The target is the pentacotripeptide-repeat region of a PRORP domain-containing protein from commelinids.

Target sequence: MEKAGQEVDVHTYGVLVRALCMEGNMKDARKLFHSMGEKGVKPSNVIYDMMIYGYGRERSSYKALKLIMEMRQKNLVPNSASYGLTIRVLCKDDKCQEAEALLDDMVRAGLQTSESICQALLDAKARLRGSTDVSFV

Starting minibinder: NNNRSESRLDDLFDKAVKKLGLDPEEVKEYKKQFKKALKSDDDNYFSFDEEYKSDSPEFRKFLRALAKVIIDDDDDDDDQ

Here is the predicted structure of the unmutated complex.
Amino acid sequence: MEKAGQEVDVHTYGVLVRALCMEGNMKDARKLFHSMGEKGVKPSNVIYDMMIYGYGRERSSYKALKLIMEMRQKNLVPNSASYGLTIRVLCKDDKCQEAEALLDDMVRAGLQTSESICQALLDAKARLRGSTDVSFV
Amino acid sequence: NNNRSESRLDDLFDKAVKKLGLDPEEVKEYKKQFKKALKSDDDNYFSFDEEYKSDSPEFRKFLRALAKVIIDDDDDDDDQ
């Protein structure tokens, strides 16, 4: 017997968003995410975390960061893995200021950080100091 | 033509079936798999890759079609 089946709910969107994110089809995932909002279906923490995972896998660090910020503005807290993945991708993109700010927000949200996250940030800072590439000015 | 089904989801499934040209046995199987997916732990973040690998390619294709039907329905002005 199917669930009451009267309308498309957040769980249905969750199954579909997961499938699209896991395939790397972030354009369709984003469209589906937008469609949720237009139909009055509020995204759950899980759906946000799936989108953050998808963006992190494709190294779209700023898109992942933007979703974390959006969650926080709505008083939702991303899981630790979403923070960690986003911080690592920011570090790999040499965006240390953003990674530090996100780590601080992770702590303010009451989540425990890990040594691997902190080490990724330290390694990224060391790379920037050692390279001294001024092309970013 | 306003024969609204008891389930909005069933209408969207039917549209995805039509777009893919699936036969009724395939639809029956995919409805069953979809209901199982709805019952899985949604907070199983660390197993995303394992869940992806366990889904059949045919079921993934159906999920893509269903997603596109939902996306297109948002753009449709199919008001009666």

All structures and effects on binding here are computed predictions, untested by experiment.

## Variant 1

Problem: How does the starting binder respond to p.Arg8Gln + p.Leu63Lys + p.Leu66Gln, in its first and fourth helices?

Solution: The combination is predicted to be severely deleterious, and no reliable bound arrangement emerges. In the starting design, Leu63 rests against target Val15, Leu16 and Ala19, and Leu66 also meets that Leu16. Polar side chains probably suit this hydrophobic patch poorly, though the mutation at Arg8, whose backbone bonds to target Gln6, may contribute.

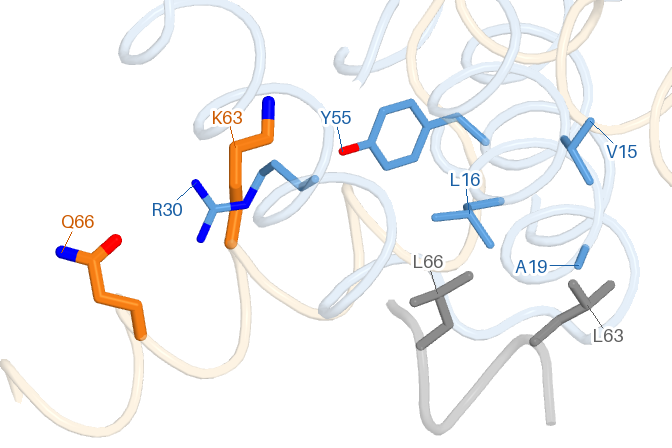
With the variant overlaid on the earlier pose, p.Leu66Gln + p.Leu63Lys appear near target Val15, Leu16 and Ala19 (old side chains gray, new orange, target blue). Dashes in these pictures mark polar contacts in a single prediction; some don't hold up in repeat predictions, and the text doesn't count them.

## Variant 2

Problem: What follows from p.Phe34Gln + p.Arg60Glu + p.Arg64Gln?

Solution: These mutations are predicted to be highly damaging, again leaving the binder's placement uncertain. Phe34 originally covers target Thr12 and Val15, while Arg64 forms a salt bridge with target Glu23, which Arg60 grazes. Lost hydrophobic cover and a new acid near that glutamate are both plausible causes.

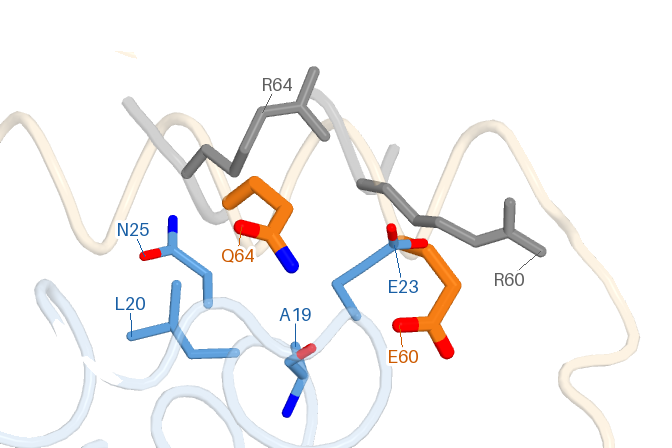
The mutations p.Arg64Gln + p.Arg60Glu are shown with target Ala19, Leu20, Glu23 and Asn25.

## Variant 3

Problem: What does p.Leu38Ala + p.Tyr45Leu + p.Ser47Glu do in helices 2 and 3?

Solution: It is predicted to be neutral, so the starting design remains the current lead. Ala38 keeps target His11 but loses Thr12. Leu45 gives up the tyrosine's contacts with target Tyr53 and Ala81, and position 47 stays off the interface. Phe34 newly reaches target Leu16, perhaps compensating.

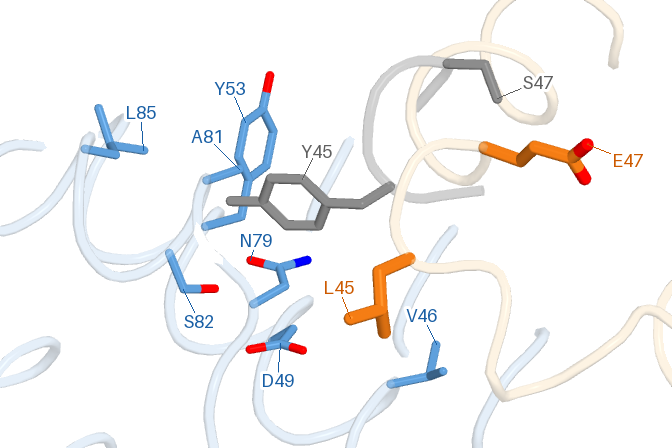
The mutations p.Tyr45Leu + p.Ser47Glu are shown with target Asp49, Tyr53 and Ala81.

## Variant 4

Problem: How does p.Asp10Ser + p.Ala37Val + p.Leu66Phe compare with the current lead?

Solution: The set is predicted to be tolerated, without improvement, and is not kept. The binder shifts. Phe66 retains target Leu16 and adds Thr12, suggesting room for a larger hydrophobic group, while Val37 loses the alanine's contact with target Val15. Position 10 makes no lasting contact.

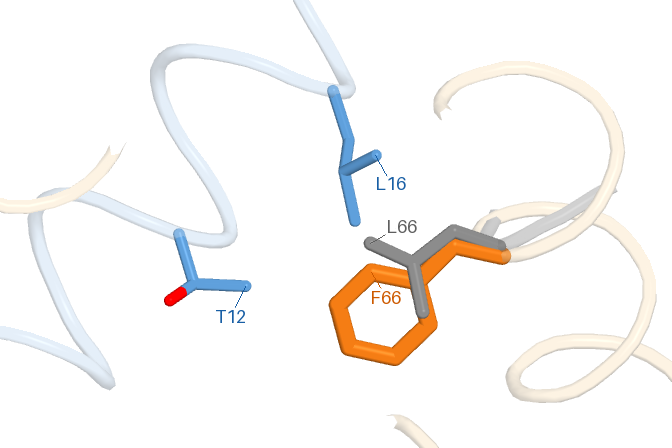
The mutation p.Leu66Phe is shown with target Thr12 and Leu16.

## Variant 5

Problem: Near the binder's amino terminus, what is the effect of p.Glu6Ile + p.Asp10Leu + p.Leu12Ala?

Solution: The effect is predicted to be deleterious. Glu6 and Leu12 only brush the target, and none of the replacements engages it steadily. Elsewhere, Arg8 loses its backbone bond to target Gln6, and Ala67 leaves target Leu20. The local contacts explain little of the decline.

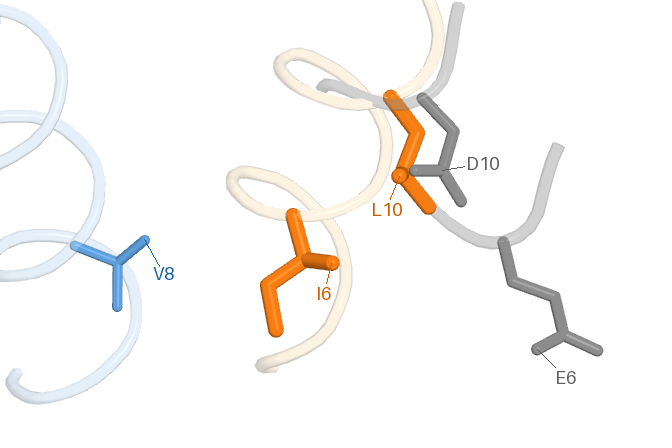
With the old binder overlaid on the new pose, p.Glu6Ile + p.Asp10Leu appear with target Val8.

## Variant 6

Problem: What happens with p.Glu6Asn in the opening loop + p.Ile70Leu in helix 4?

Solution: The pair is predicted to be beneficial and becomes the current lead. Leu70 keeps the isoleucine's contact with target Leu32 and adds Tyr13, possibly because branching farther from the backbone fits better. Asn6 has no steady partner, but the backbone bond to target Gln6 passes from Arg8 to Leu9. Either mutation could be responsible.

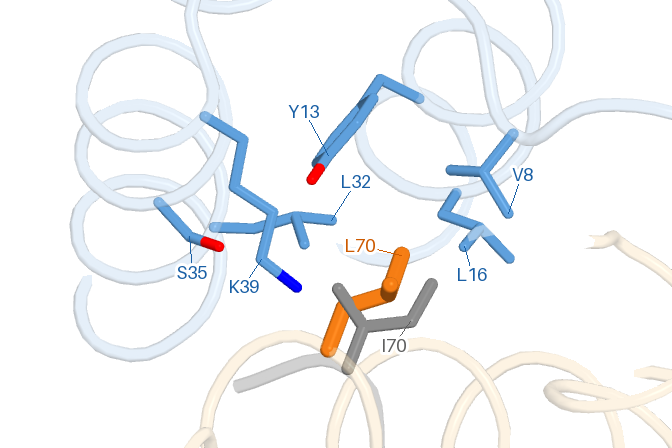
The mutation p.Ile70Leu is shown with target Val8, Tyr13, Leu16 and Leu32.

## Variant 7

Problem: How does the current lead fare with p.Tyr52Leu + p.Ala67Gly + p.Ile71Gln?

Solution: The result is predicted to be strongly damaging. Leu52 keeps target Met22 but loses Glu23, Gly67 loses target Leu20, and Gln71 loses target Asp28. The binder shifts, and the salt bridge from Lys68 to that aspartate disappears. Glycine may also loosen helix 4.

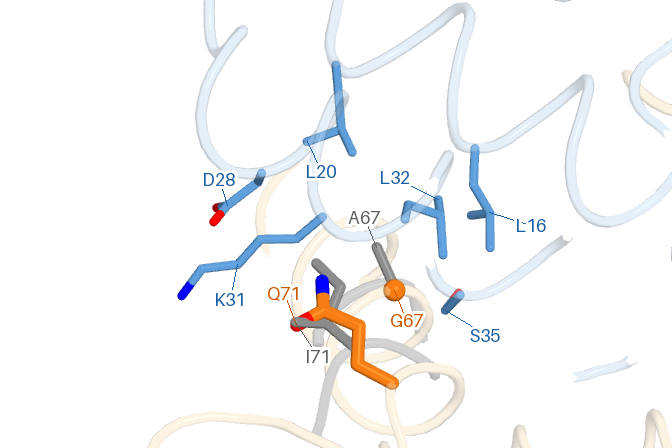
The mutations p.Ile71Gln + p.Ala67Gly are shown with target Leu20, Asp28, Lys31 and Leu32.

## Variant 8

Problem: What comes of p.Lys31Arg + p.Asp42Ser + p.Phe48Asn?

Solution: Together they are predicted to be neutral and are set aside. Positions 31 and 42 have no steady target partners. Asn48 abandons the ring's contacts with target Met22 and Met50, and Glu51 loses its salt bridge to target Arg18. Binder Phe46 now meets that Met50, which may offset the losses.

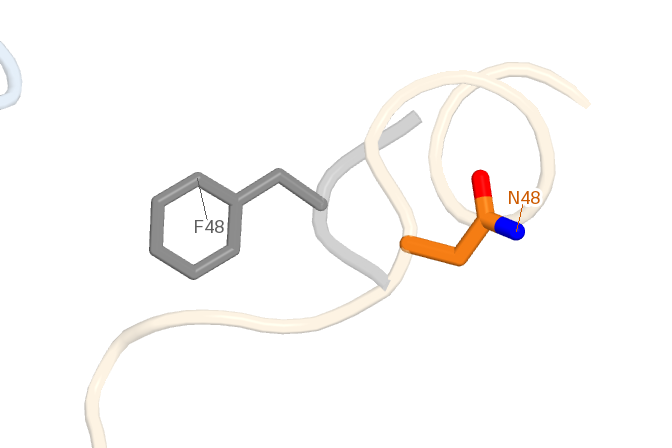
The mutation p.Phe48Asn is shown with the old binder overlaid on the new pose, and no target residue is near enough to draw.

## Variant 9

Problem: How does p.Asp42Ser + p.Asp49Arg + p.Arg64Val change the prediction?

Solution: This combination is predicted to be advantageous and is carried forward as the current lead. In a shifted pose, Arg49 lies along target Met22 and Tyr53, replacing a hydrogen bond to that tyrosine. Val64 trades the salt bridge with target Glu23 for contact with Leu20, and Ser42 skims target His11 and Val46. Added nonpolar contact may explain the gain, which suggests the bridge is dispensable.

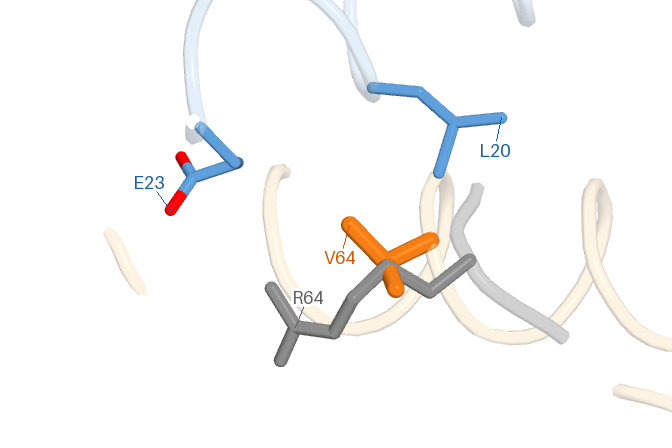
The mutation p.Arg64Val is shown with target Leu20 and Glu23.

## Variant 10

Problem: What is the outcome of p.Arg8Gln + p.Phe46Glu + p.Asp74Asn?

Solution: These mutations are predicted to be tolerated, and the current lead stands. Gln8 retains contact with target Val8 and adds hydrogen bonds to the backbone of target Gln6 and Val8. Asn74 preserves the aspartate's bonds to target Tyr13 and Ser35, and position 46 has no steady partner. The extra bonds bring no net gain.

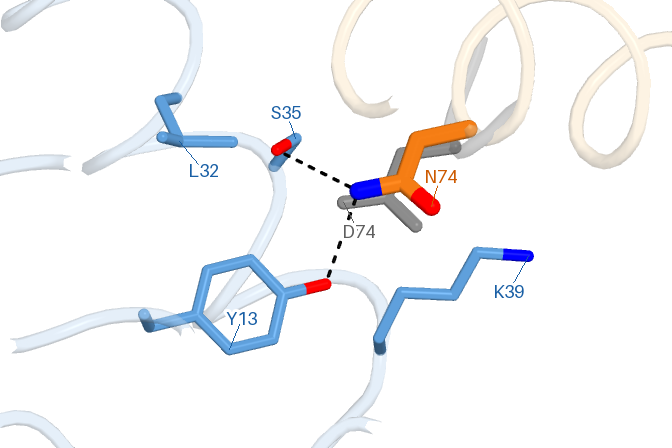
The mutation p.Asp74Asn is shown with target Tyr13, Leu32, Ser35 and Lys39.

## Variant 11

Problem: What about p.Ala37Ser + p.Asp74Asn, in helices 2 and 4?

Solution: The pair is predicted to be neutral and is not adopted. Ser37 sits against target Val15 as alanine does, and Asn74 again bonds to target Tyr13 and Ser35. Similar size probably lets both replacements fill the same roles.

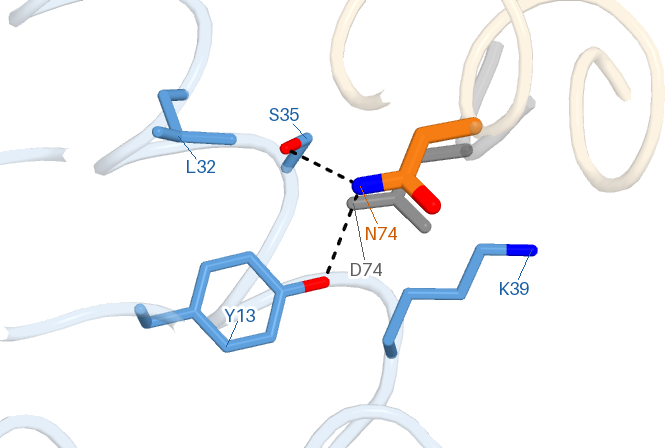
Target Tyr13, Ser35 and Lys39 are drawn around p.Asp74Asn.

## Variant 12

Problem: How does the binder respond to p.Arg4Gln + p.Arg8Gln + p.Phe48Trp?

Solution: The mutations are predicted to be beneficial, giving a new current lead. Trp48 keeps target Arg18, Met22 and Met50, and exchanges Tyr53 for Val46 and Asp49. Binder Tyr45 gains a hydrogen bond to target Ser82 and contact with Leu85. Gln8 bonds to the target backbone at Gln6 and Val8, while position 4 stays free. The broader ring may help, but its contribution is not isolated.

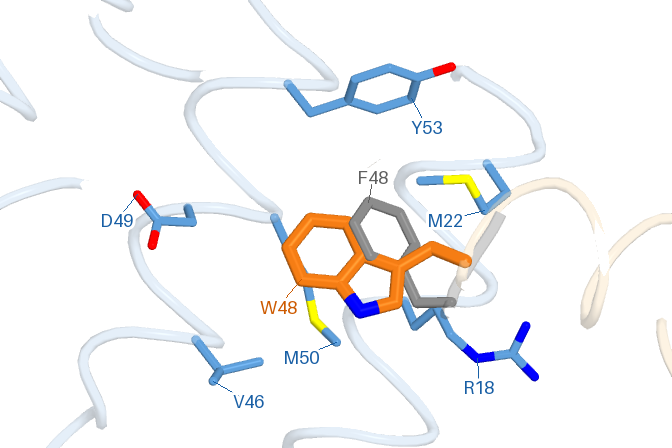
The mutation p.Phe48Trp is shown with target Arg18, Met22, Val46, Asp49, Met50 and Tyr53.

## Variant 13

Problem: What does p.Gln8Arg + p.Trp48Gln do to the current lead?

Solution: It is predicted to be neutral, so Gln8 and Trp48 stay. Arg8 loses the hydrogen bonds and approaches the like-charged target Lys39. Gln48 replaces the ring's broad contact with a backbone hydrogen bond to target Arg18. Binder Tyr45 and Arg49 pick up target Met50 and Met22, respectively, so neighbors may cover for the tryptophan.

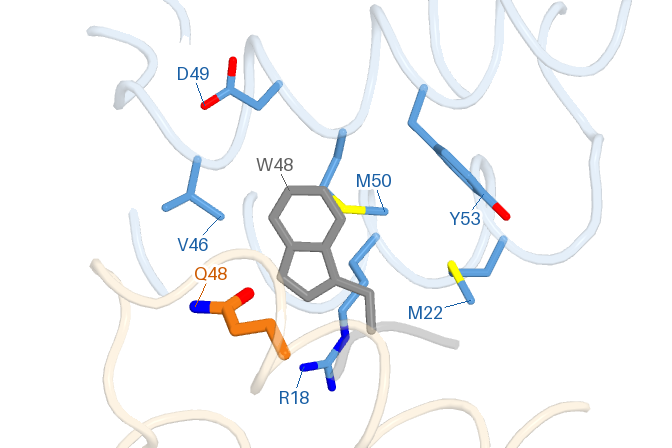
The mutation p.Trp48Gln is shown with target Arg18, Met22 and Met50.

## Variant 14

Problem: What results from p.Phe34Leu + p.Leu38Val + p.Glu51Gln?

Solution: This set is predicted to be markedly deleterious. Leu34 only grazes target Val15, where phenylalanine spans Thr12, Val15 and Leu16. Val38 still meets target His11 and Thr12, and Gln51 reduces the salt bridge with target Arg18 to a hydrogen bond. Thinner packing and lost charge pairing may compound each other.

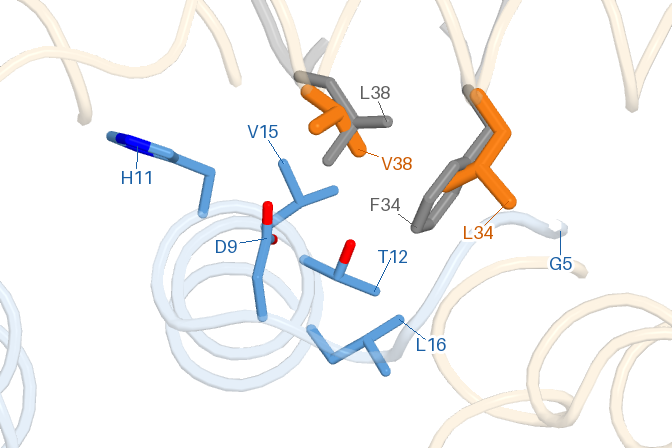
The mutations p.Leu38Val + p.Phe34Leu are shown with target His11, Thr12, Val15 and Leu16.

## Variant 15

Problem: Within helix 4, what is the effect of p.Leu66Ala + p.Ile71Val?

Solution: The pair is predicted to be damaging. Ala66 scarcely reaches target Leu16, and Val71 keeps target Lys31 and Leu32 but loses Asp28. Both remain nonpolar, so side-chain size probably matters along this helix too.

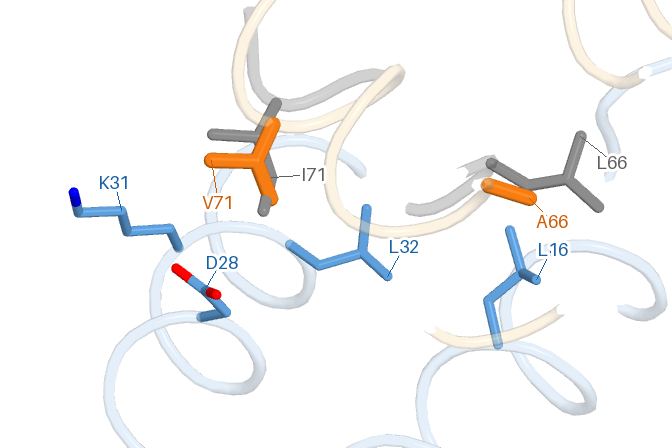
The mutations p.Ile71Val + p.Leu66Ala are shown with target Leu16, Asp28, Lys31 and Leu32.

## Variant 16

Problem: How does p.Phe34Leu fare in the pairing p.Phe34Leu + p.Asp74Asn?

Solution: Here it is predicted to be tolerated, though the current lead is unchanged. Leu34 again makes only faint contact with target Val15. Asn74 removes a like-charge approach to target Glu38 and bonds to target Tyr13 and Ser35. That may compensate, or the decline in variant 14 may depend on its other mutations.

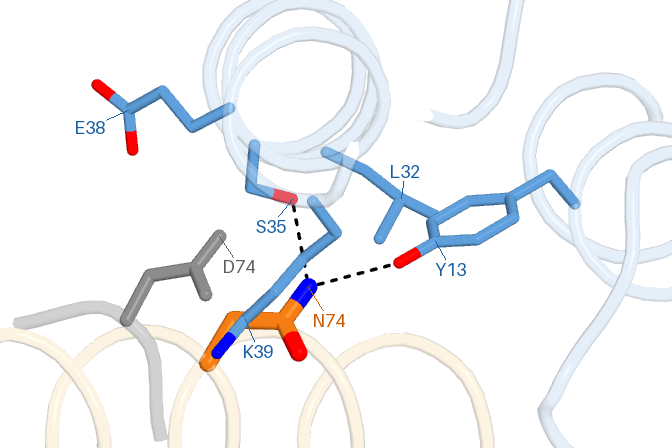
The mutation p.Asp74Asn is shown with target Tyr13, Ser35, Glu38 and Lys39.

## Variant 17

Problem: What follows from p.Leu12Tyr + p.Glu51Asn + p.Leu63Phe?

Solution: The variant is predicted to be severely damaging. Tyr12 settles against target Val8, but Asn51 forfeits the salt bridge with target Arg18. Phe63 meets target Val15 instead of Leu16 and Ala19, suggesting that the ring fits the leucine's site poorly. Binder Tyr45 also leaves target Tyr53 and Ala81.

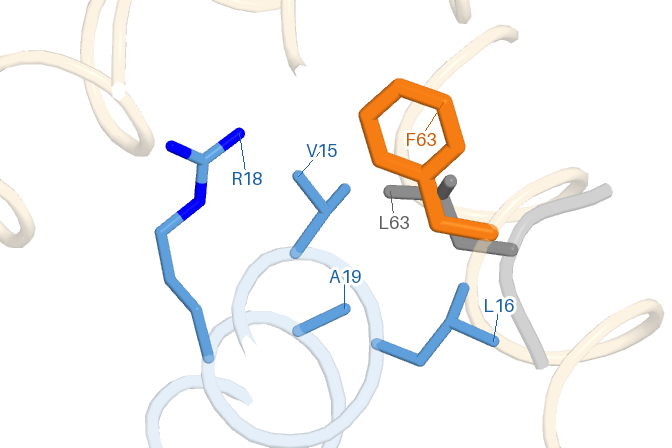
The mutation p.Leu63Phe is shown with target Val15, Leu16, Arg18 and Ala19.

## Variant 18

Problem: How does p.Ser7Glu + p.Ala37Val + p.Lys68Ala compare with the current lead?

Solution: It is predicted to be deleterious. Glu7 moves from the serine's partner, target Gln6, to target Val8 and a salt bridge with Lys39, while Gln8 loses several contacts. Val37 still touches target Val15. Ala68 cannot form the lysine's salt bridge with target Asp28, a loss that may outweigh the new pairing.

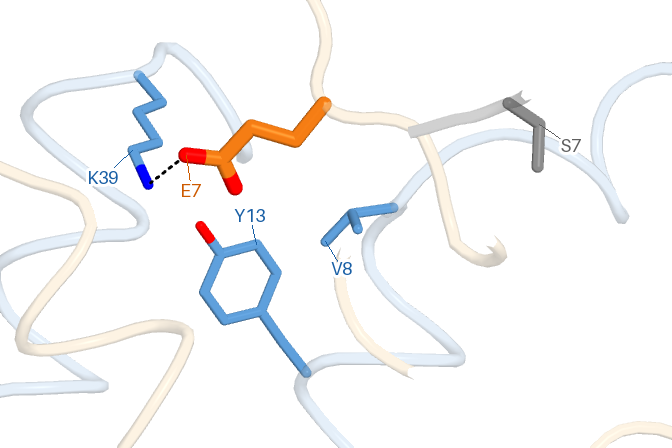
With the old binder overlaid on the new pose, p.Ser7Glu appears with target Val8, Tyr13 and Lys39.

## Variant 19

Problem: What happens with p.Leu9Lys + p.Leu38Phe + p.Asp78Glu?

Solution: These mutations are predicted to be damaging. Lys9 trades the leucine's contacts with target Gly5 and Gln6 for a hydrogen bond to Thr12. Phe38 leaves target His11 and Thr12 for Gly14, Val15, Arg18, Val46 and Met50, possibly disturbing binder Trp48, which loses target Met22. Position 78 stays unengaged.

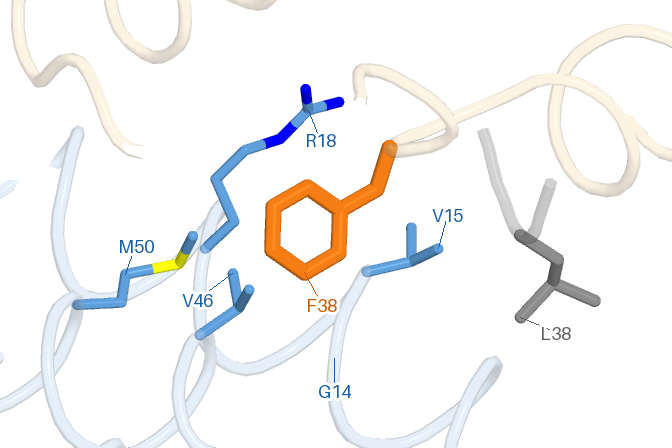
With the old binder overlaid on the new pose, p.Leu38Phe appears with target Gly14, Val15, Arg18, Val46 and Met50.

## What the predictions favor

The best design is variant 12, which includes the mutations of variants 6 and 9. It is predicted to be strongly advantageous over the start, with a confidently modeled interface.

Final sequence: NNNQSNSQLDDLFDKAVKKLGLDPEEVKEYKKQFKKALKSDSDNYFSWREEYKSDSPEFRKFLVALAKVLIDDDDDDDDQ

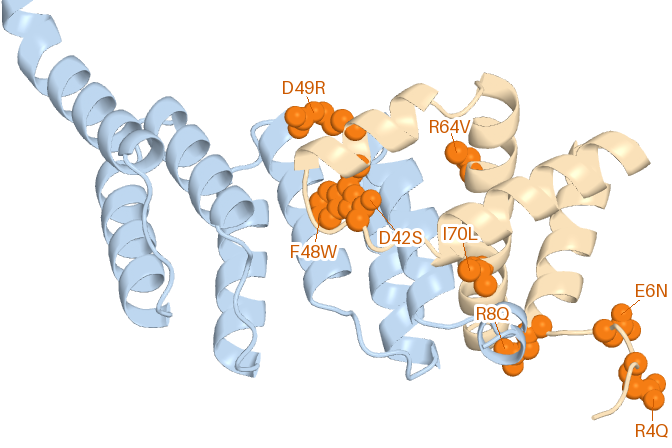
The final complex shows the target in pale blue and the binder in pale orange, with side chains that differ from the start as orange spheres.

Because mutations come in groups, preferences at single positions are inferences. The predictions chiefly favor well-fitted hydrophobic side chains along binder helix 4: Leu63, leucine or phenylalanine at 66, Val64, Ala67, Leu70 and Ile71, facing the target surface around Leu16, Ala19, Leu20 and Leu32. Binder Phe34, a small residue at 37 and Leu38 cover target His11, Thr12 and Val15. Binder Tyr45, Trp48, Arg49 and Tyr52 cover the region around target Met22, Met50 and Tyr53, although positions 45 and 48 accept other side chains.

Among polar contacts, the predictions favor an acid at binder position 51 for target Arg18, a base at 68 for target Asp28, and backbone pairing of binder residues 8 and 9 with target Gln6. Binder position 74 accepts aspartate or asparagine.

They disfavor variants that make binder positions 63, 66 or 71 polar, shrink 66, 67 or 71, or put phenylalanine at 38 or 63.